An arginine sat in the middle of this binding site, on a strand where a lysine and another arginine flanked it. The target was a cysteine peptidase family C39 domain-containing protein from Pseudomonadota, and the binder was a 69-residue minibinder. Every structure and binding outcome here was predicted by computer, and none was measured.

Target sequence: MRRVVQQDRTGCGLACIAILAGTEYSNVKDVALGLFNLESNDEFYTSASELQKLGQEFNLNVGGKRRVFKGFNALPDLAILAINYREKEDTWHWVVYCRDGGNEFVLDPKKAVKTDRRTDFGRLAKSTRWFMAVKRT

Starting binder: KLSRLEKMKTLRKFRRALRKRRALETGVPPDEDEVDNEAEPFTPEDIELFKAFLAANGIPFDESFLALQ

Predicted starting complex, target first:
């Protein structure tokens, strides 16, 4: 599974689907434009419902519910995390969590992040509010 | 006219209110680990409650709210 960098400021949800599906950001964006009746320069903030619907188009079973984050030990092996919640704006950033045996990492689509795999779990735990379970179908 | 983000916020507020209403009606408390079920389809009754919720808050309804579901 490879990191995909978001190509729109608000496109982190689209990029998470691209990471999970093993495809390009532009492919996911093209599907999202049609699916949600968006224009190419719209804001791409993505709800839990929209992640579920978009994931279905890429053979992903994304849970449609935000679940309370209770630490990395309580996560499923594959999840989308909501981090950096901004209460005033009611916005957050989506990232992909993966656990493969003893190998845990986060793929963060934010352009400013300079590492392919985040493992700063102390910082990540403090910033994570919710998660959505993911299964491949 | 509300932005896409403002419509998303409005829907989340309604779903929280609906969740509280259903818990009171059934006597079954909500799942503490679940924030919102944004993916759960609205029933026809839910849509009518949503229209009433919008009217009570002075927000005109349009079909674009339902497109976010």
């Amino acid at each position: 599974m490879r990191r995909v960098v978001q190509q729109d400021r608000t496109g982190c949800g689209l990029a998470c689907i691209a990471i999970l599906a093993g495809t390009e950001y532009s492919n996911v964006k093209d599907v999202a434009l049609g699916l949600f009746n968006l224009e190419s320069n719209d804001e791409f903030y993505t709800s839990a419902s929209e992640l579920q619907k978009l994931g279905q188009e890429f053979n992903l079973n994304v849970g449609g519910k935000r679940r309370v984050f209770k630490g990395f030990n309580a996560l499923p092996d594959l999840a989308i995390l909501a981090i950096n919640y901004r209460e005033k704006e009611d916005t957050w950033h989506w990232v992909v969590y993966c656990r493969d045996g003893g190998n845990e990492f986060v793929l963060d689509p934010k352009k400013a992040v300079k590492t392919d795999r985040r493992t700063d779990f102390g910082r990540l735990a403090k910033s994570t509010r919710w998660f959505m379970a993911v299964k491949r179908t | 006219k509300l932005s896409r983000l403002e419509k998303m916020k409005t829907l989340r507020k309604f779903r929280r209110a609906l969740r509280k209403r259903r818990a009171l009606e059934t006597g079954v408390p909500p799942d503490e680990d679940e924030v919102d079920n944004e993916a759960e389809p609205f029933t026809p009754e839910d849509i009518e409650l949503f229209k009433a919720f919008l009217a009570a808050n002075g927000i005109p309804f349009d079909e674009s709210f339902l497109a976010l579901q």

In the starting model, binder residues 31 to 39 ran along the target's Lys65, Arg66, Arg67 and Val68. The binder's first helix lay against target loops bearing Tyr45 and Asp90, and its tail reached the target's Lys53. Each variant was built on, and compared with, the best binder so far, called the working design.

The first variant put methionine in place of Arg12, leucine in place of Asn37 and glycine in place of Ala39, a large predicted loss for binding. Arg12 had formed a salt bridge with the target's Asp90 and rested on its Trp92, while the other two had touched its Lys65 and Gly64. The model could not place this variant reliably, leaving the cause open.

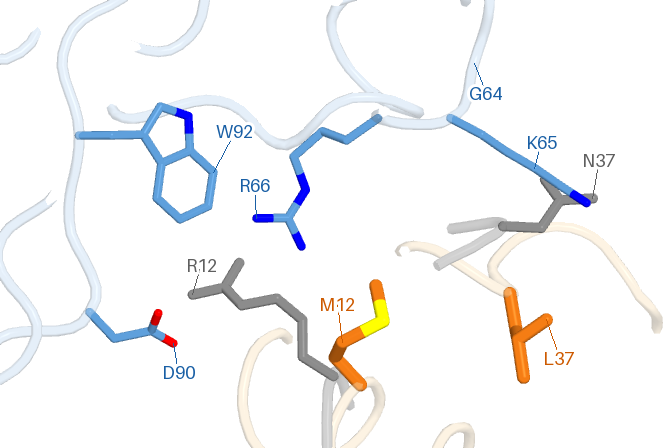
Methionine in place of Arg12 and leucine in place of Asn37, with old side chains gray, new ones orange, and target residues including Lys65, Asp90 and Trp92 blue. Each close-up shows one of several predicted models, with close polar atoms joined by dashes; the description keeps to bonds found in a majority of the models.

With leucine in place of Met8 and aspartate in place of Val35, the binder was expected to attach far less firmly. Met8 had touched the target's Ser47, and Val35 had leaned on its Arg66 and Trp130. No dependable structure emerged, but burying a charge where valine had packed may have been costly.

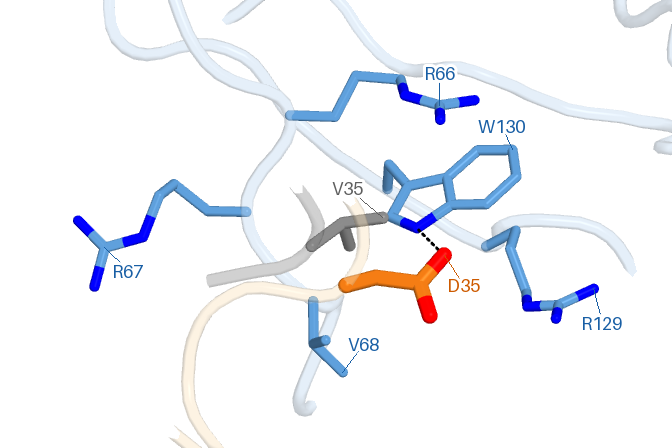
Aspartate in place of Val35, near the target's Arg66, Val68 and Trp130.

With lysine in place of Arg16 and phenylalanine in place of Leu68, the modelled complex appeared far more stable, and both substitutions were kept. Position 16 had no lasting target contact before or after. Leu68 had only grazed the surface, whereas Phe68 lay against the target's Glu50 and hydrogen-bonded through its backbone to the target's Ser49. Binder Asp36 also gained a backbone bond to target Arg66. The broad ring seemed the likelier contributor, though it was not tested alone.

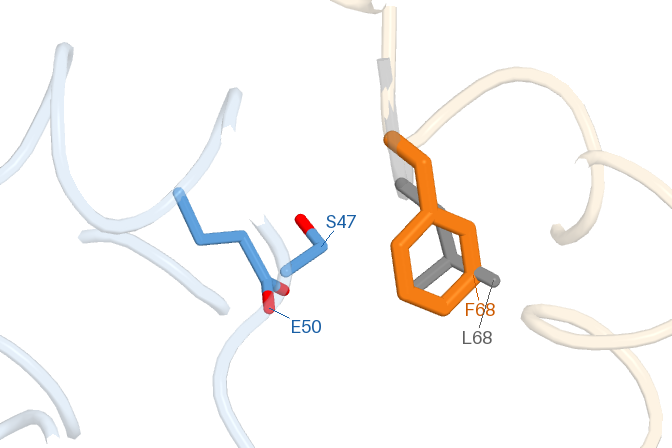
Phenylalanine in place of Leu68, beside the target's Ser47 and Glu50.

Carrying tryptophan in place of both Leu5 and Arg12, plus glutamine in place of Ala39, the binder was predicted to bind far worse than the working design. Leu5 had nestled against the target's Tyr45 and Thr91, where a double ring might not fit, and tryptophan could not reproduce Arg12's salt bridge. Without a trustworthy structure, both explanations remained guesses.

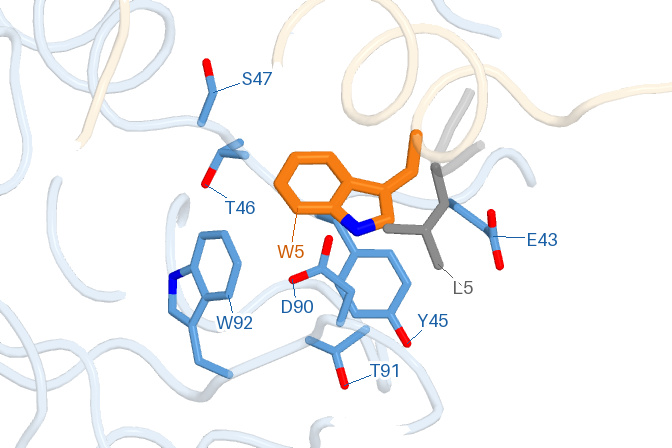
Tryptophan in place of Leu5, among the target's Tyr45, Thr91 and Trp92.

A variant with valine in place of Glu32, leucine in place of Asp33 and glutamate in place of Val35 showed a large loss of computed affinity. Glu32 had hardly met the target, but Asp33 had paired with its Lys70. The model settled on no clear arrangement, perhaps because that charge pair was removed and position 35 again held an acid.

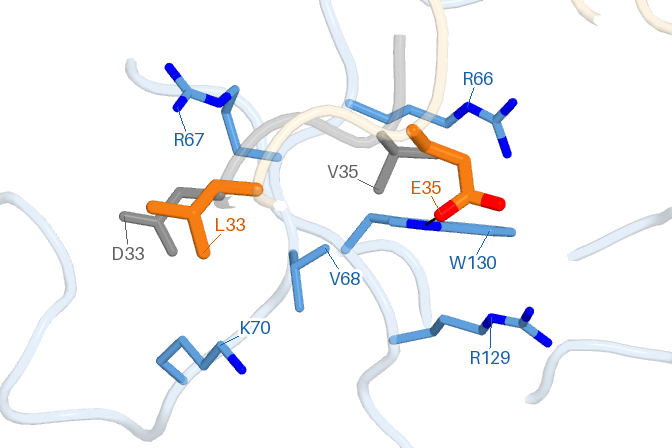
Glutamate in place of Val35 and leucine in place of Asp33, with the target's Arg66, Val68 and Lys70.

Histidine in place of Met8, together with valine in place of Ala17, strengthened the predicted interaction, and both entered the working design. Met8 had lain against the target's Tyr45 and Ser47. Histidine kept the serine contact and reached the target's Glu50 with a hydrogen bond, a plausible source of the gain, since position 17 stayed off the interface.

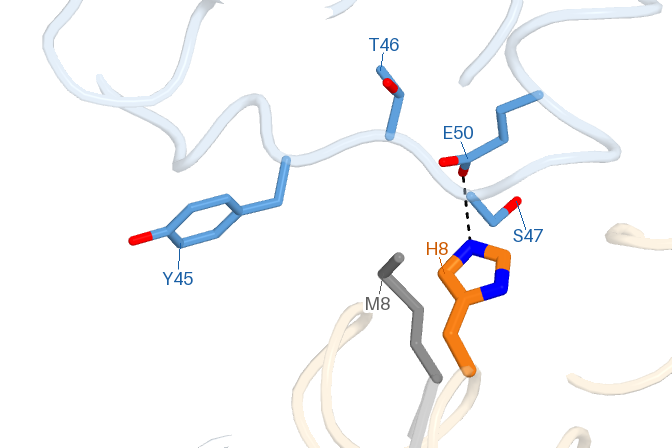
Histidine in place of Met8, near the target's Tyr45, Ser47 and Glu50.

Phenylalanine in place of His8, glycine in place of Ala39 and leucine in place of Phe68 amounted to a heavy loss for modelled binding. Phe8 still touched the target's Ser47 and Glu50, but its ring offered no hydrogen bond. Gly39 lost the contact with target Gly64, and Leu68 gave up a backbone bond to target Lys53. Any of these could have mattered.

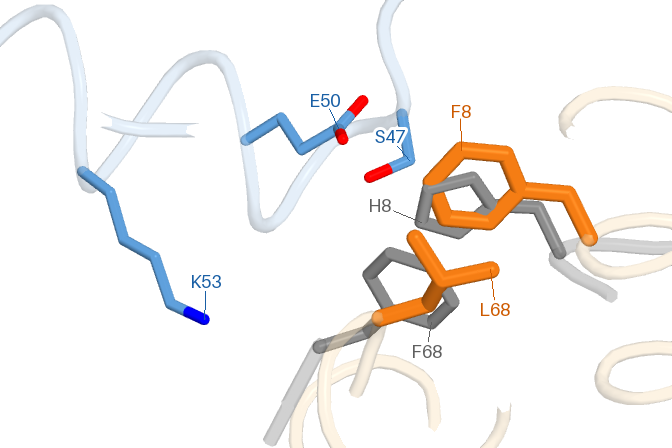
Phenylalanine in place of His8 and leucine in place of Phe68, with the target's Ser47, Glu50 and Lys53.

Given methionine in place of His8 and valine in place of Lys20, the binder was predicted to hold on about as firmly, and the working design stayed unchanged. Methionine traded the hydrogen bond for packing against the target's Tyr45, Thr46 and Ser47, while position 20 made no steady contact. Histidine's bond was apparently dispensable, which cast doubt on its role in the earlier gain.

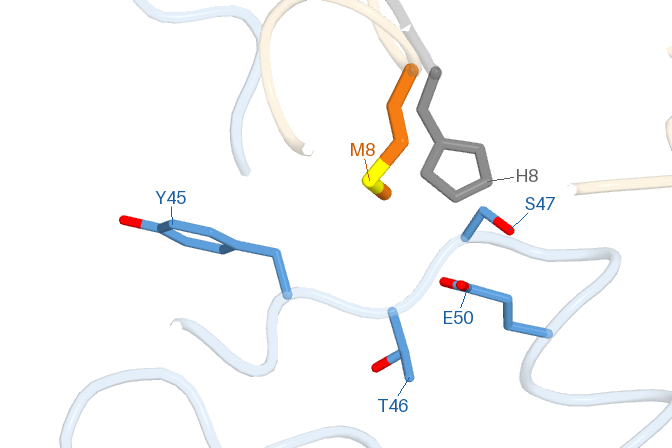
Methionine in place of His8, beside the target's Tyr45, Thr46, Ser47 and Glu50.

With isoleucine in place of Arg4 and tyrosine in place of Ala67, the computed complex looked less stable. Arg4 had made a salt bridge to the target's Glu50 and hydrogen bonds to the backbone of its Glu43 and Tyr45, none of which a short, nonpolar side chain could supply. Position 67 also lost its backbone bond to target Lys53, so the cost may have been shared.

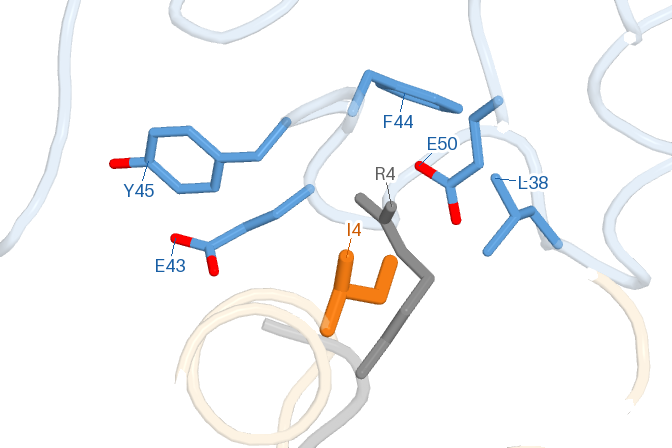
Isoleucine in place of Arg4, near the target's Leu38, Glu43, Tyr45 and Glu50.

The binder with alanine in place of Arg4 and glutamate in place of Asp33 was expected to bind much worse. Ala4 made no lasting contact with the target. Glu33 preserved both the backbone pairing with target Val68 and the salt bridge to target Lys70, making the missing arginine the stronger suspect.

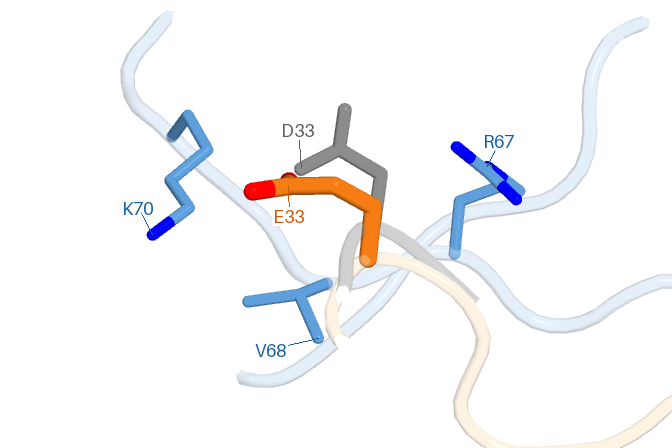
Glutamate in place of Asp33, with the target's Arg67, Val68 and Lys70.

Compared with the working design, a variant carrying lysine in place of His8, tryptophan in place of Glu34 and tyrosine in place of Asn37 showed a steep drop in predicted affinity. Glu34 and Asn37 had both rested on the target's Lys65, so two large rings may have crowded it. No reliable complex was available to check this or to show what Lys8 did.

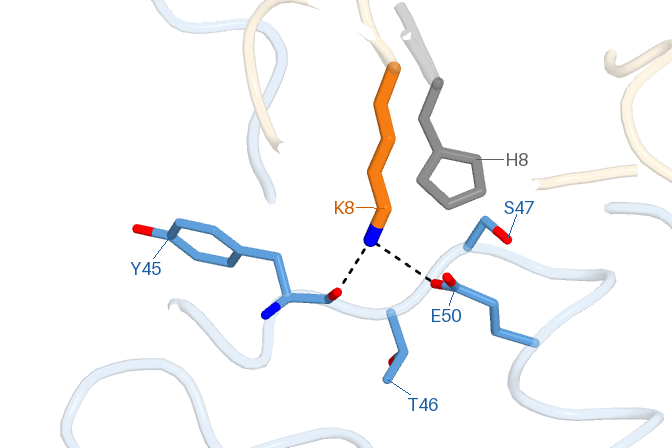
Lysine in place of His8, near the target's Tyr45, Ser47 and Glu50.

Glutamine in place of Glu34 and serine in place of Ala39 left the modelled interaction about as strong, and neither was kept. Gln34 still lay against the target's Lys65 without the salt bridge, while Ser39 exchanged contact with target Gly64 for a hydrogen bond to target Gln52. Either the bridge was worth little or the new bond made up for it.

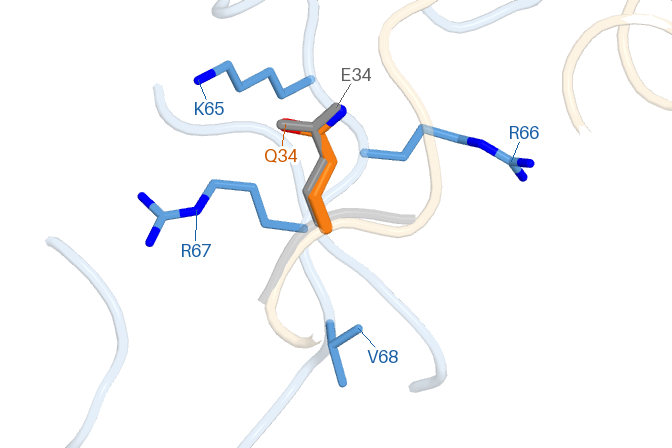
Glutamine in place of Glu34, alongside the target's Lys65, Arg66 and Arg67.

Isoleucine in place of Asp36, with histidine in place of Ala39, was a major setback for predicted binding. Asp36 had held the target's central Arg66 through both backbone pairing and a salt bridge. Isoleucine could not complement that charge, and histidine may have been too bulky beside target Gly64, although the variant's placement was too uncertain to tell.

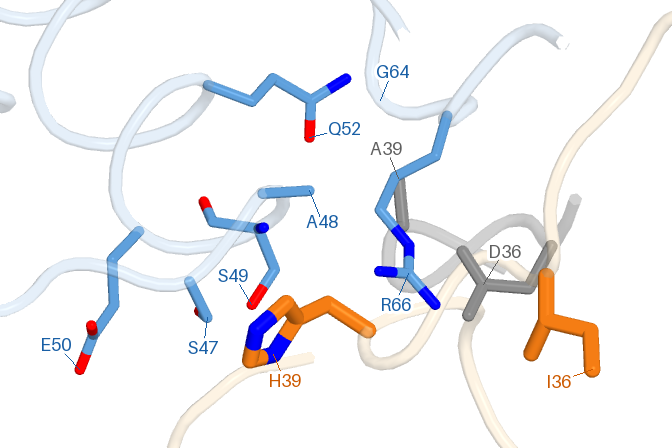
Histidine in place of Ala39 and isoleucine in place of Asp36, laid onto the earlier design's pose near the target's Gln52, Gly64 and Arg66.

With glutamate in place of Asp31 and glycine in place of Ala39, the binder was computed to attach much less firmly. The local contacts did not explain this, since Glu31 gained a salt bridge to target Arg67 and Gly39 a backbone bond to target Gly64. Between them, however, binder Asp33 lost its bridge to target Lys70, and binder Asp36 its backbone pairing with target Arg66. Glycine's flexibility may have unsettled the segment.

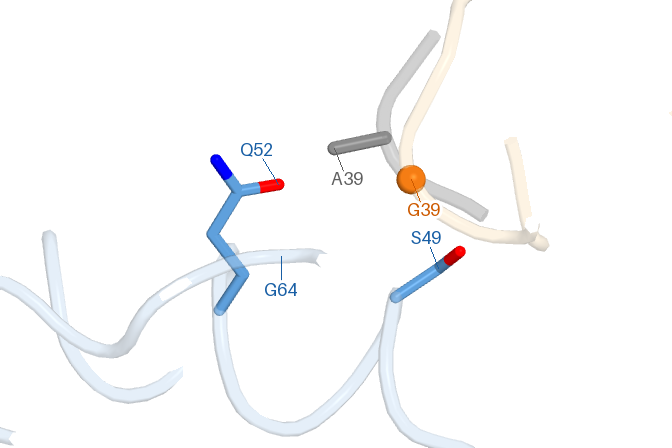
Glycine in place of Ala39, with the target's Ser49, Gln52 and Gly64.

The predicted complex appeared far less stable with arginine in place of Glu32, tyrosine in place of Val35 and leucine in place of Asn37. Val35 had fitted against the target's Arg66 and Val68, and the model found no convincing fit for the variant. Like the acids tried there, tyrosine may have lacked the compact, branched shape that the position needed.

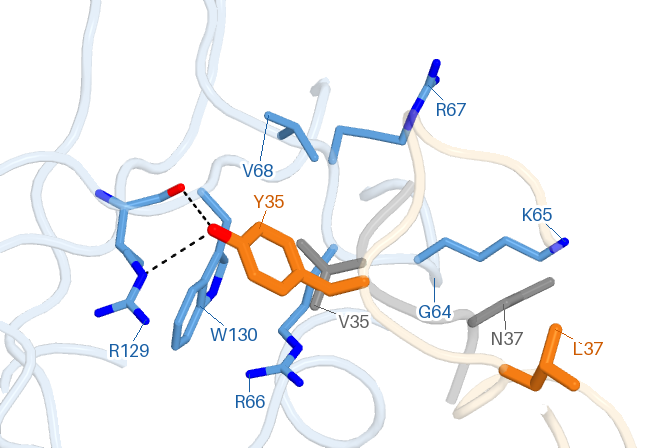
Tyrosine in place of Val35 and leucine in place of Asn37, near the target's Lys65, Arg66, Val68 and Trp130.

Carrying methionine in place of His8, valine in place of Glu34 and lysine in place of Pro41, the binder was predicted to bind better, and it became the working design. Met8 touched the target's Ser47, Val34 lay against its Lys65 with no salt bridge, and position 41 remained out of steady contact. Methionine had been part of a neutral variant earlier, which pointed toward the other two substitutions. Valine favors extended backbones and may have steadied the adjoining strand, but the contacts gave no clear answer.

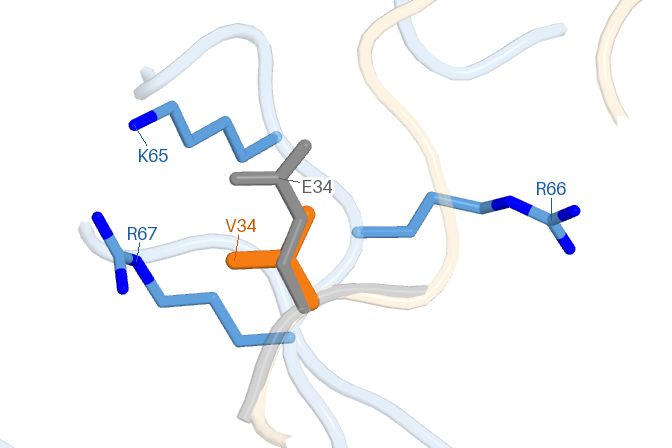
Valine in place of Glu34, beside the target's Lys65, Arg66 and Arg67.

Against that working design, a variant with histidine in place of Asp33, glutamate in place of Val34 and tryptophan in place of Gln69 showed a large loss of modelled affinity. His33 kept its backbone pairing with target Val68 but lost the salt bridge to target Lys70. Glu34 regained the bridge to target Lys65, and Trp69 retained the backbone bond to target Lys53. This suggested that an acid mattered more at position 33 than at 34.

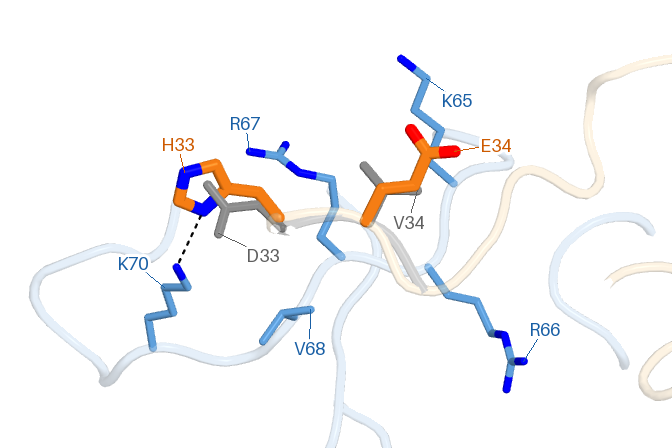
Histidine in place of Asp33 and glutamate in place of Val34, with the target's Lys65, Val68 and Lys70.

The best design overall thus carried Lys16, Val17, Val34, Lys41 and Phe68, with methionine restored at position 8. It was predicted to bind far better than the starting binder, and its interface was modelled with confidence.

Final binder: KLSRLEKMKTLRKFRKVLRKRRALETGVPPDEDVVDNEAEKFTPEDIELFKAFLAANGIPFDESFLAFQ

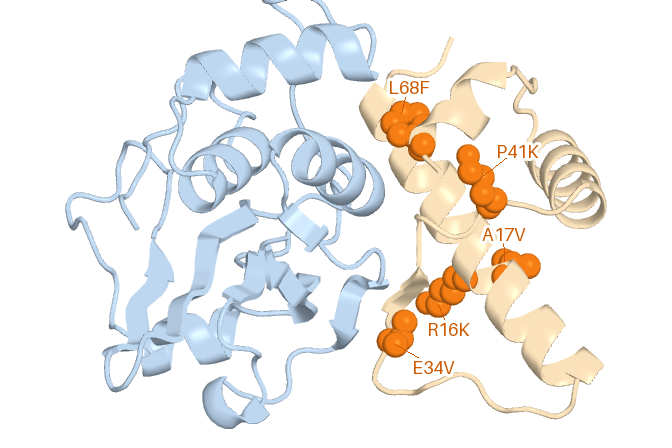
The whole final complex, with the target pale blue, the binder pale orange and the side chains that differ from the start as orange spheres.

Because substitutions always came in groups, the lessons for individual positions remained inferences. The predictions favored a binder that paired its backbone with the target's basic strand and placed acids selectively, with Asp33 facing target Lys70 and Asp36 facing target Arg66. Between them, position 35 seemed to need a compact nonpolar valine, while position 34 did well without a charge. Asparagine suited position 37, and a small alanine or serine suited position 39.

On the binder's first helix, the predictions favored Arg4 and Arg12 reaching the target's Glu50 and Asp90, leucine at position 5 against target Tyr45, and methionine or histidine at position 8. Near the tail, they favored phenylalanine at position 68, beside target Glu50. They went against variants that removed either anchoring arginine or aspartate, put charge or bulk at position 35, or placed glycine or a large side chain at position 39. An extra salt bridge along the strand did not rescue a variant that had lost the one to the target's Lys70.